# Reading a minibinder's interface with a thioredoxin domain protein

The surface covered by the starting binder combines a helix near the target's C-terminus with neighboring strands and loops, where nonpolar and aromatic side chains lie among charged ones. The target is a thioredoxin domain-containing protein from the PVC group of bacteria, and an 85-residue minibinder meets it through its third and fourth helices.

Target sequence: MDPKTTNLVTKRERTIWADSWLYCEAPKLEVETWLSDVPDTKDKYILVEFWGTYCPPCRRSIPILNGFRKKFKDELVVIGISHEPVDVVKNFKEYKIEYYSAVDTQERMKKKLNVFGIPHIIIIEPKYGCIVWEGFPLLKGYELTEQTIEKILAVERKEKGK

Starting binder: MTKEERLEKAKELLEIVEKMPKLKDGIDEEQKEALKKMLKEIVKSGKGITKEQQRDAFMFFLKLALSEEYADDPLVHKGLKILYN

Computed backbone of the complex, before any changes:
Amino acid sequence: MDPKTTNLVTKRERTIWADSWLYCEAPKLEVETWLSDVPDTKDKYILVEFWGTYCPPCRRSIPILNGFRKKFKDELVVIGISHEPVDVVKNFKEYKIEYYSAVDTQERMKKKLNVFGIPHIIIIEPKYGCIVWEGFPLLKGYELTEQTIEKILAVERKEKGK
Amino acid sequence: MTKEERLEKAKELLEIVEKMPKLKDGIDEEQKEALKKMLKEIVKSGKGITKEQQRDAFMFFLKLALSEEYADDPLVHKGLKILYN
Repeated sequence: MDPKTTNLVTKRERTIWADSWLYCEAPKLEVETWLSDVPDTKDKYILVEFWGTYCPPCRRSIPILNGFRKKFKDELVVIGISHEPVDVVKNFKEYKIEYYSAVDTQERMKKKLNVFGIPHIIIIEPKYGCIVWEGFPLLKGYELTEQTIEKILAVERKEKGK
Repeated sequence: MTKEERLEKAKELLEIVEKMPKLKDGIDEEQKEALKKMLKEIVKSGKGITKEQQRDAFMFFLKLALSEEYADDPLVHKGLKILYN
């Protein structure tokens, strides 16, 4: 295959609305304000969603992320980061957010990842701080599911000899 | 981790990478060869593998472990086990 048919490889990979940082060290987790408790992320996978209250697919992902938090609470920290002002996110009552919630109007992580479409998720593994999943969680055929997360977690469980 | 332990880790990883067959995906094969070259230089120099180099090696093996083709490859899992410790 020549370099121009690398687009064929890209078609087998997920379309994303950001730069790809898959298998790279994630940007530092930096936010202005926590609307929830500050999570303890030590030795845990971290799921970060960049979202906004005005974004219909972001709103549809909320109950899905609540489910991930509930099912994987011992191994996974779920964090929503909005670029909107604190009062906008605080006054968003349409859906109950049961995971960690933060605001960063300076978009520190979002800009480093060059996210140009939301929702955008990264999952960061705890050993080396590397991104092991990225993309639009509701992308047909490439949805982020409980099975996807289970597969990711299983790699570490197997290699720790358990 | 001592310098000697970091060097031993590099030697173990190099042995694994040298035993791996040619990978089907050309990009994965390029990454394997780059990793092999890096590990050879570390072993030759005697300096031991750095944290950044361990991260790069880890990402290579993790990518393969999450793929359909290499998920059950014993060399991939051996490499990850070294890097998780």

Every structure here is computed, and every effect comes from a prediction rather than a measurement. Each design adds one mutation to the parent, meaning the best binder so far.

## 1. L66F

Is predicted binding lower or higher after L66F? Lower. Leu66, on binder helix 3, packs against the target's Ile152 and Val155, and its backbone hydrogen-bonds to target Lys151. Phenylalanine keeps the packing and reaches target Tyr23, but the hydrogen bond disappears. The larger ring probably keeps the helix from seating as closely.

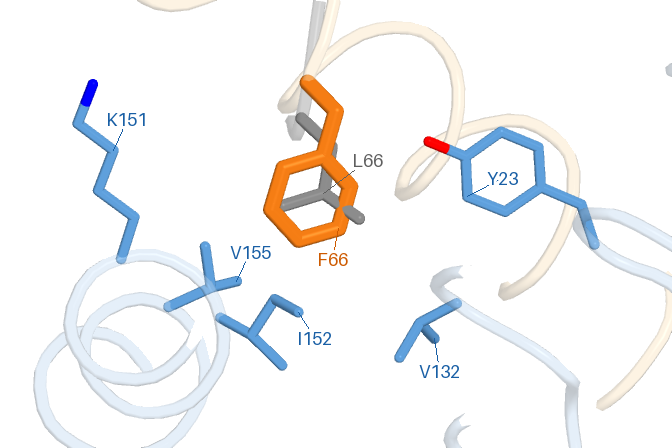
L66F near target Tyr23, Lys151, Ile152 and Val155, with the old side chain gray, the new one orange and target residues blue. Here and below, any dashes link polar atoms that lie close in one sampled model; the discussion ignores those that don't recur across predictions.

## 2. L80N

Is predicted binding lost with L80N? Probably some, yes. On binder helix 4, both leucine and asparagine lie against target Glu159, and binder Asn85 gains a hydrogen bond to that glutamate's backbone. Any cost may come from replacing a nonpolar side chain with an amide that finds no hydrogen-bonding partner on the target.

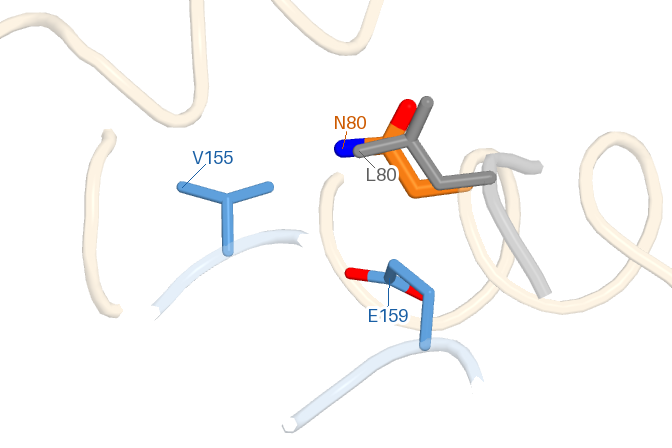
L80N beside target Val155 and Glu159.

## 3. D56F

True or false: with D56F, the binder is predicted to bind less well than its parent. False; the prediction improves. Asp56, on binder helix 3, has no lasting contact with the target. Phenylalanine rests against Leu8 in the target's N-terminal loop, while binder Ile27 picks up target Lys11. Covering a leucine with a ring may help, as may removing the charge. D56F becomes the parent.

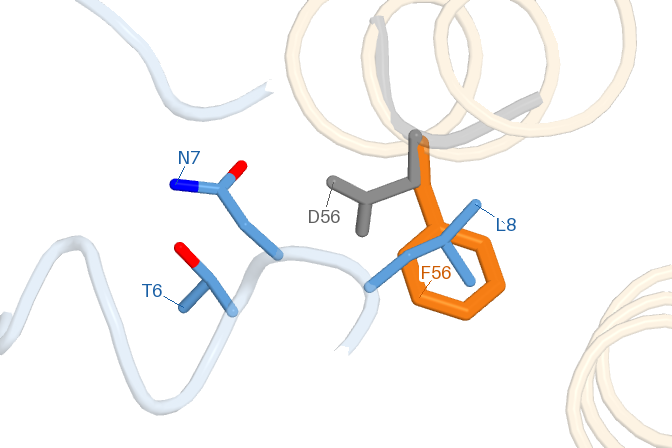
D56F near target Thr6, Asn7 and Leu8, with the old binder overlaid on the new pose.

## 4. Y84F

In deciding what to keep, should we expect Y84F to bind worse than the parent? Yes, worse. Tyr84, on binder helix 4, lies among the target's Lys127, Glu156, Glu159 and Lys160. Phenylalanine retains the backbone hydrogen bond to Lys127 but stops packing against it, and binder Ile27 loses target Lys11. Tyrosine's hydroxyl plausibly suits these charged surroundings better than a bare ring.

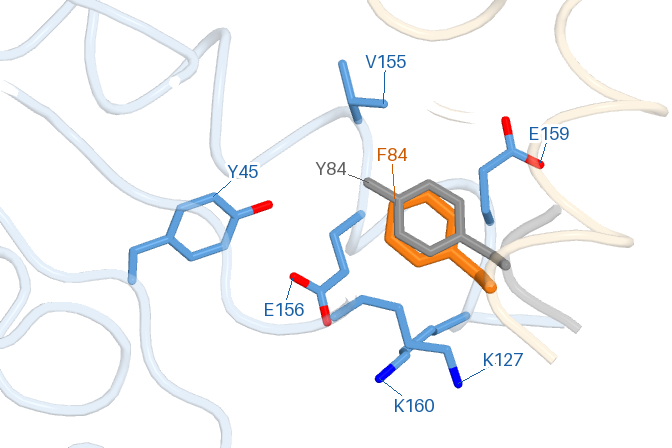
Y84F among target Lys127, Glu156, Glu159 and Lys160.

## 5. K63A

Does K63A lower or raise predicted binding? It lowers it. Position 63, on binder helix 3, touches target Tyr23 as either lysine or alanine, so the contacts alone do not explain the decline. Lysine's long chain may cover more of the ring than a methyl group can.

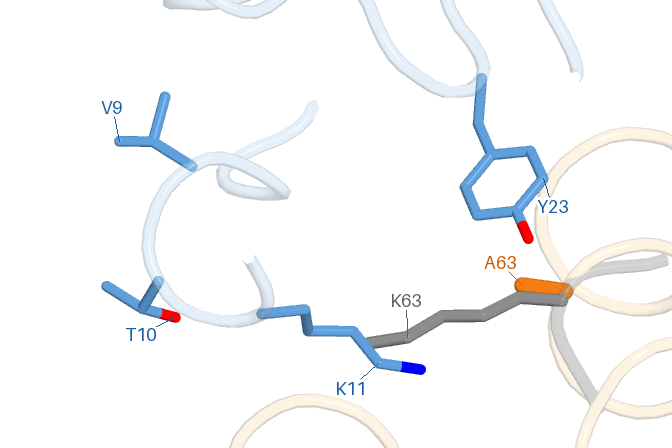
K63A near target Thr10, Lys11 and Tyr23.

## 6. M59A

Does M59A cost the binder any predicted affinity? No, it gains some. Met59, on binder helix 3, touches the target's Asn7, Leu8, Tyr23, Cys24 and Cys130, whereas alanine touches only Leu8. Fewer contacts accompany a better result, which suggests that methionine crowds this spot and a small side chain lets the surfaces settle together. M59A joins D56F in the parent.

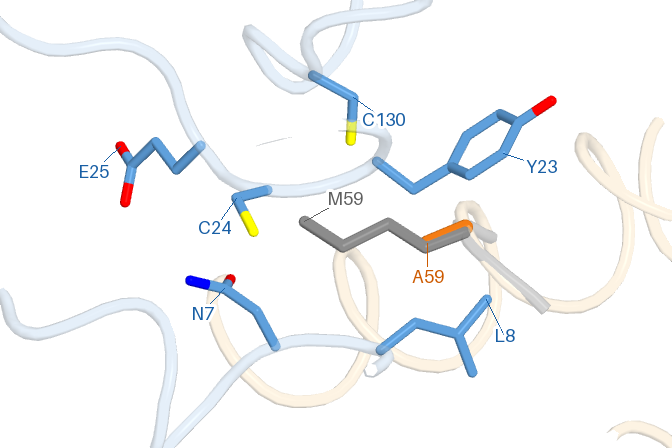
M59A among target Asn7, Leu8, Tyr23, Cys24 and Cys130.

## 7. F56S

True or false: F56S weakens predicted binding. False; it stays about the same. Binder Phe56 packs against target Asn7 and Leu8, and serine keeps neither contact. The ring therefore seems dispensable in this parent, and the earlier gain may owe something to removing aspartate. With no improvement, Phe56 stays.

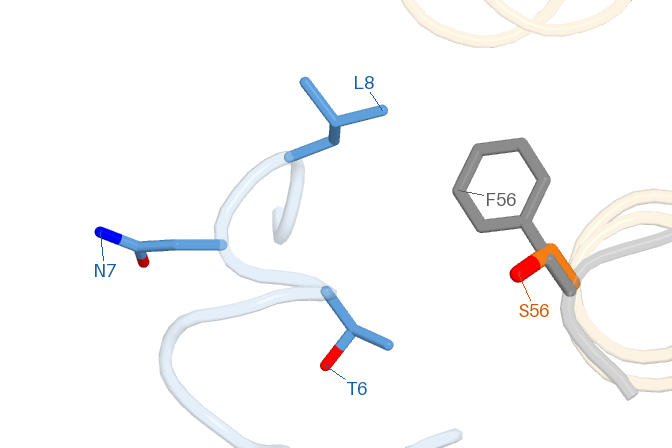
F56S near target Thr6, Asn7 and Leu8.

## 8. Y84D

Should we expect Y84D to fall short of the parent in binding? Yes, it falls short. Aspartate keeps the backbone hydrogen bond to target Lys127 but loses tyrosine's packing against that residue, Glu156 and Glu159. Binder Phe58 and Leu83 also stop packing on target Cys130 and Tyr128, respectively. A short acid covers little surface and is probably repelled by the glutamates.

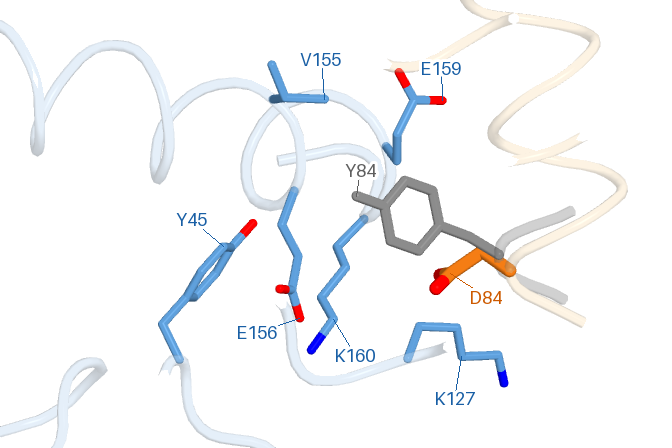
Y84D among target Lys127, Glu156, Glu159 and Lys160.

## 9. L80F

Is modelled binding lower or higher after L80F? Lower. The ring adds target Val155 to leucine's contact with Glu159, and hydrogen bonds appear from binder Lys63 and Tyr84 to target Thr10 and Glu156, respectively. However, binder Leu62 loses Val155, and two other helix 3 contacts, with target Tyr128 and Cys130, vanish. The extra bulk appears to shift the binder at that helix's expense.

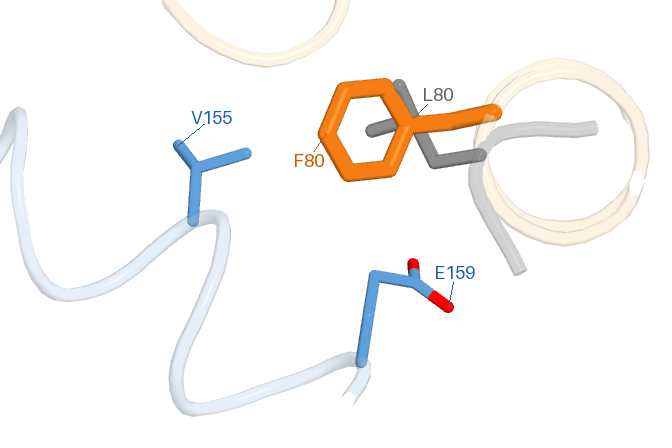
L80F beside target Val155 and Glu159.

## 10. L66E

Is predicted binding lost with L66E? Yes, it declines sharply. Glutamate packs against and hydrogen-bonds to target Tyr23, but gives up all of leucine's contacts with target Lys151, Ile152 and Val155. Neighboring binder Ala65 loses Val155 too. A charge is probably a poor match for this nonpolar patch, and both replacements at position 66 forfeit the backbone hydrogen bond.

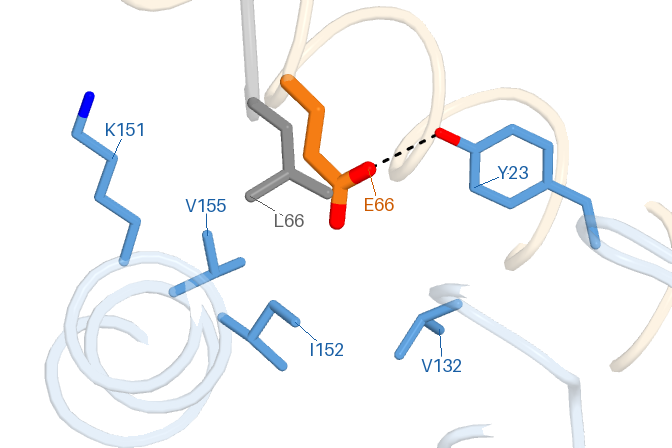
L66E near target Tyr23, Lys151, Ile152 and Val155.

## 11. A34K

True or false: A34K leaves the binder with weaker predicted binding than its parent. False; the computed binding is stronger. Ala34, on binder helix 2, makes no persistent target contact, and lysine only grazes target Asn7. Elsewhere, binder Ile27 and Gln31 gain target Val9, and binder Glu52 gains target Thr6. The benefit may be indirect, through a closer fit along the target's N-terminal loop. A34K is carried forward with D56F and M59A.

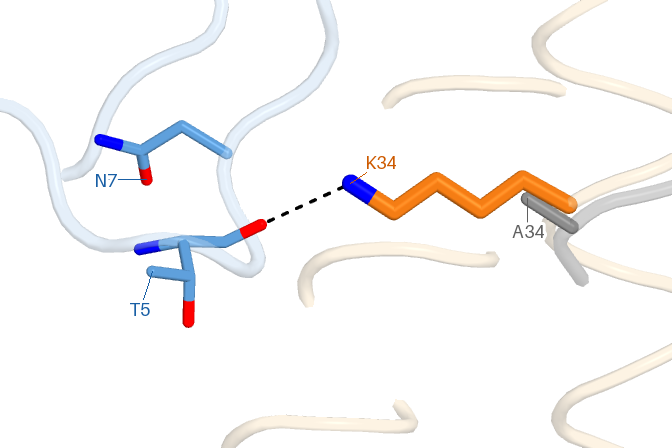
A34K near target Thr5 and Asn7.

## 12. F56N

If we are choosing what to keep, is F56N expected to bind worse than the parent? Yes, it is. Binder Phe56 now touches target Thr6, Asn7 and Leu8, and asparagine holds none of them. Binder Gln31 also loses target Leu8 and its hydrogen bond to the backbone of target Val9. Serine was tolerated in an earlier parent, so the ring may matter more now that the loop is more fully engaged.

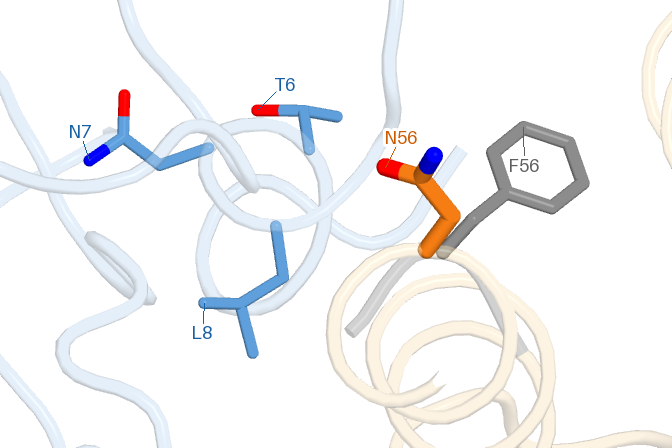
F56N near target Thr6, Asn7 and Leu8.

## 13. F60L

Does predicted binding fall or rise with F60L? Neither; it is essentially unchanged. Both side chains pack against target Leu8 from binder helix 3, and binder Lys34 adds a contact with target Thr5. A nonpolar group seems sufficient here, aromatic or not. The parent keeps Phe60.

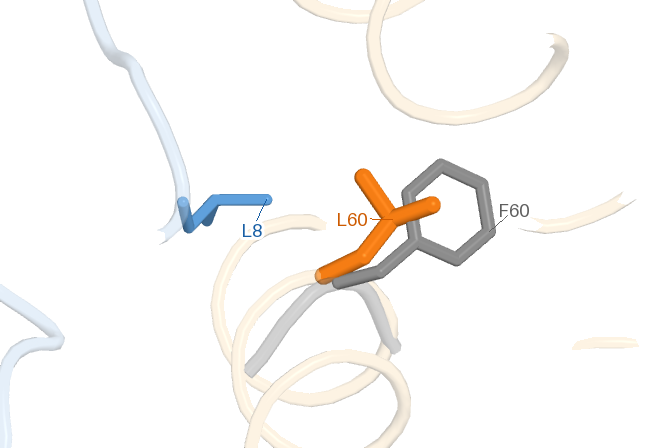
F60L beside target Leu8.

## 14. E52K

Is any predicted binding lost with E52K? No, it is preserved. Glu52, on binder helix 3, leans on target Thr6, while lysine finds no regular partner. Reversing the charge and losing the contact make little difference, suggesting a peripheral position. The parent keeps Glu52.

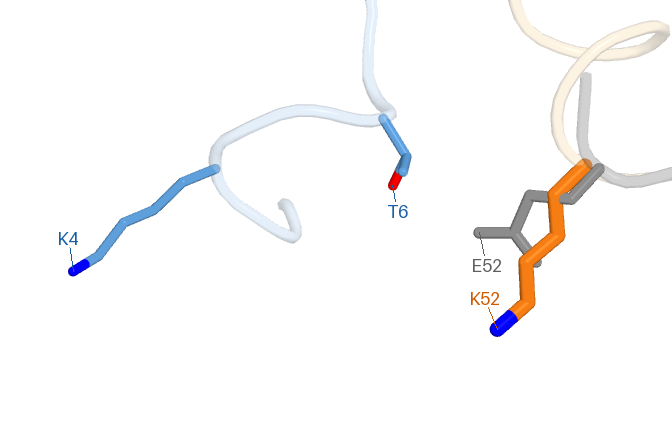
E52K near target Lys4 and Thr6.

## 15. F56R

True or false: F56R is predicted to bind less well than the parent. True. Arginine loses the ring's contacts with target Thr6, Asn7 and Leu8, and binder Ile27 comes away from target Val9 and Lys11. Size alone apparently cannot replace phenylalanine: like asparagine in this same parent, the flexible, charged side chain seems to loosen the hold on the loop.

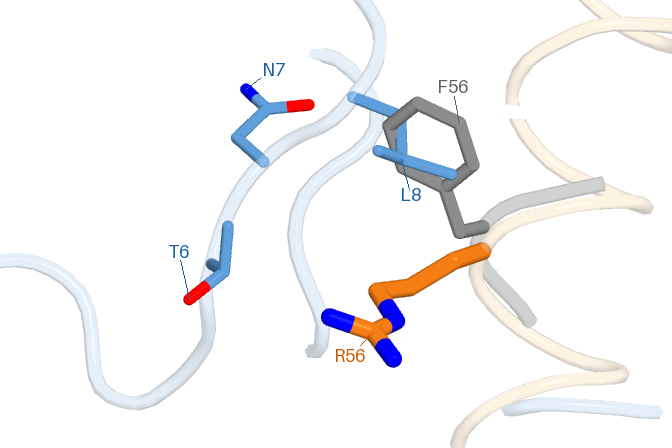
F56R near target Thr6, Asn7 and Leu8.

## 16. Q31Y

Should we expect weaker binding from Q31Y than from the parent? Yes, weaker. Gln31, on binder helix 2, packs against target Leu8 and Val9 and hydrogen-bonds to the latter's backbone. Tyrosine keeps only Leu8. New contacts appear elsewhere, but binder Glu52 and Phe56 both lose target Thr6. Glutamine's amide probably positions the loop in a way that a bulky ring cannot.

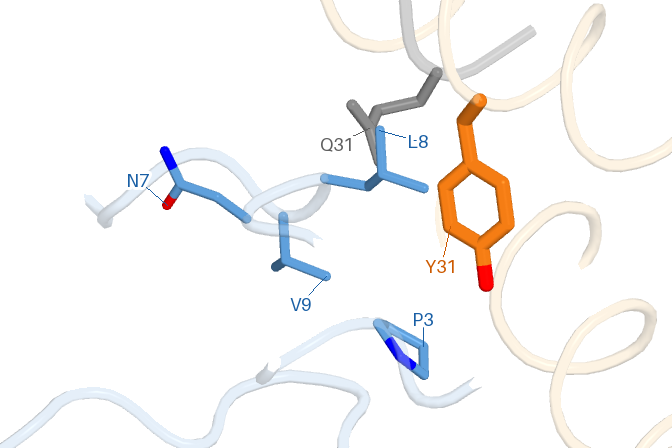
Q31Y near target Asn7, Leu8 and Val9.

## What the predictions favor

The best design is A34K+D56F+M59A, with far better predicted binding than the starting binder and a confidently modelled interface.

Final binder: MTKEERLEKAKELLEIVEKMPKLKDGIDEEQKEKLKKMLKEIVKSGKGITKEQQRFAFAFFLKLALSEEYADDPLVHKGLKILYN

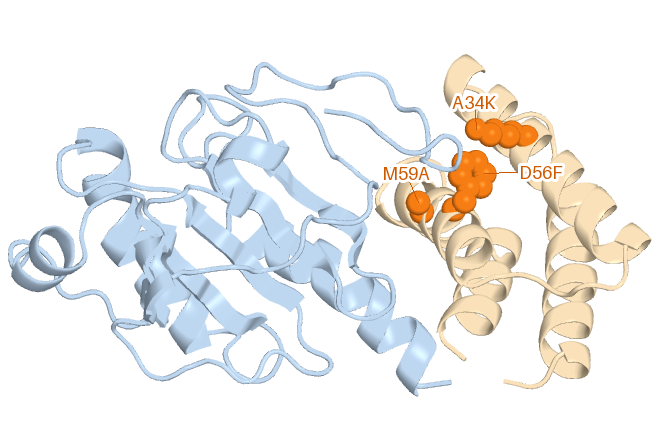
The whole final complex, with the target pale blue, the binder pale orange and the side chains that differ from the start as orange spheres.

Against the target's C-terminal helix, the predictions favor leucine at binder positions 66 and 80, and tyrosine at 84 among the target's lysines and glutamates. In the middle, they prefer a small alanine at binder position 59 and lysine over alanine at 63. Binder Arg55 forms a salt bridge with target Glu25, and binder Phe58 packs against target Tyr128, though neither position is varied here.

Along the target's N-terminal loop, the favored binder residues are a hydrogen-bonding glutamine at 31, lysine at 34 and phenylalanine at 56, although serine matches that ring in an earlier parent. Binder position 60 accepts leucine or phenylalanine, and 52 accepts either charge.

The models argue against rings at binder positions 31, 66 and 80, against aspartate, asparagine or arginine at 56, and against phenylalanine or aspartate at 84. The largest predicted penalty comes from glutamate at 66, where the target's Ile152 and Val155 favor a nonpolar partner.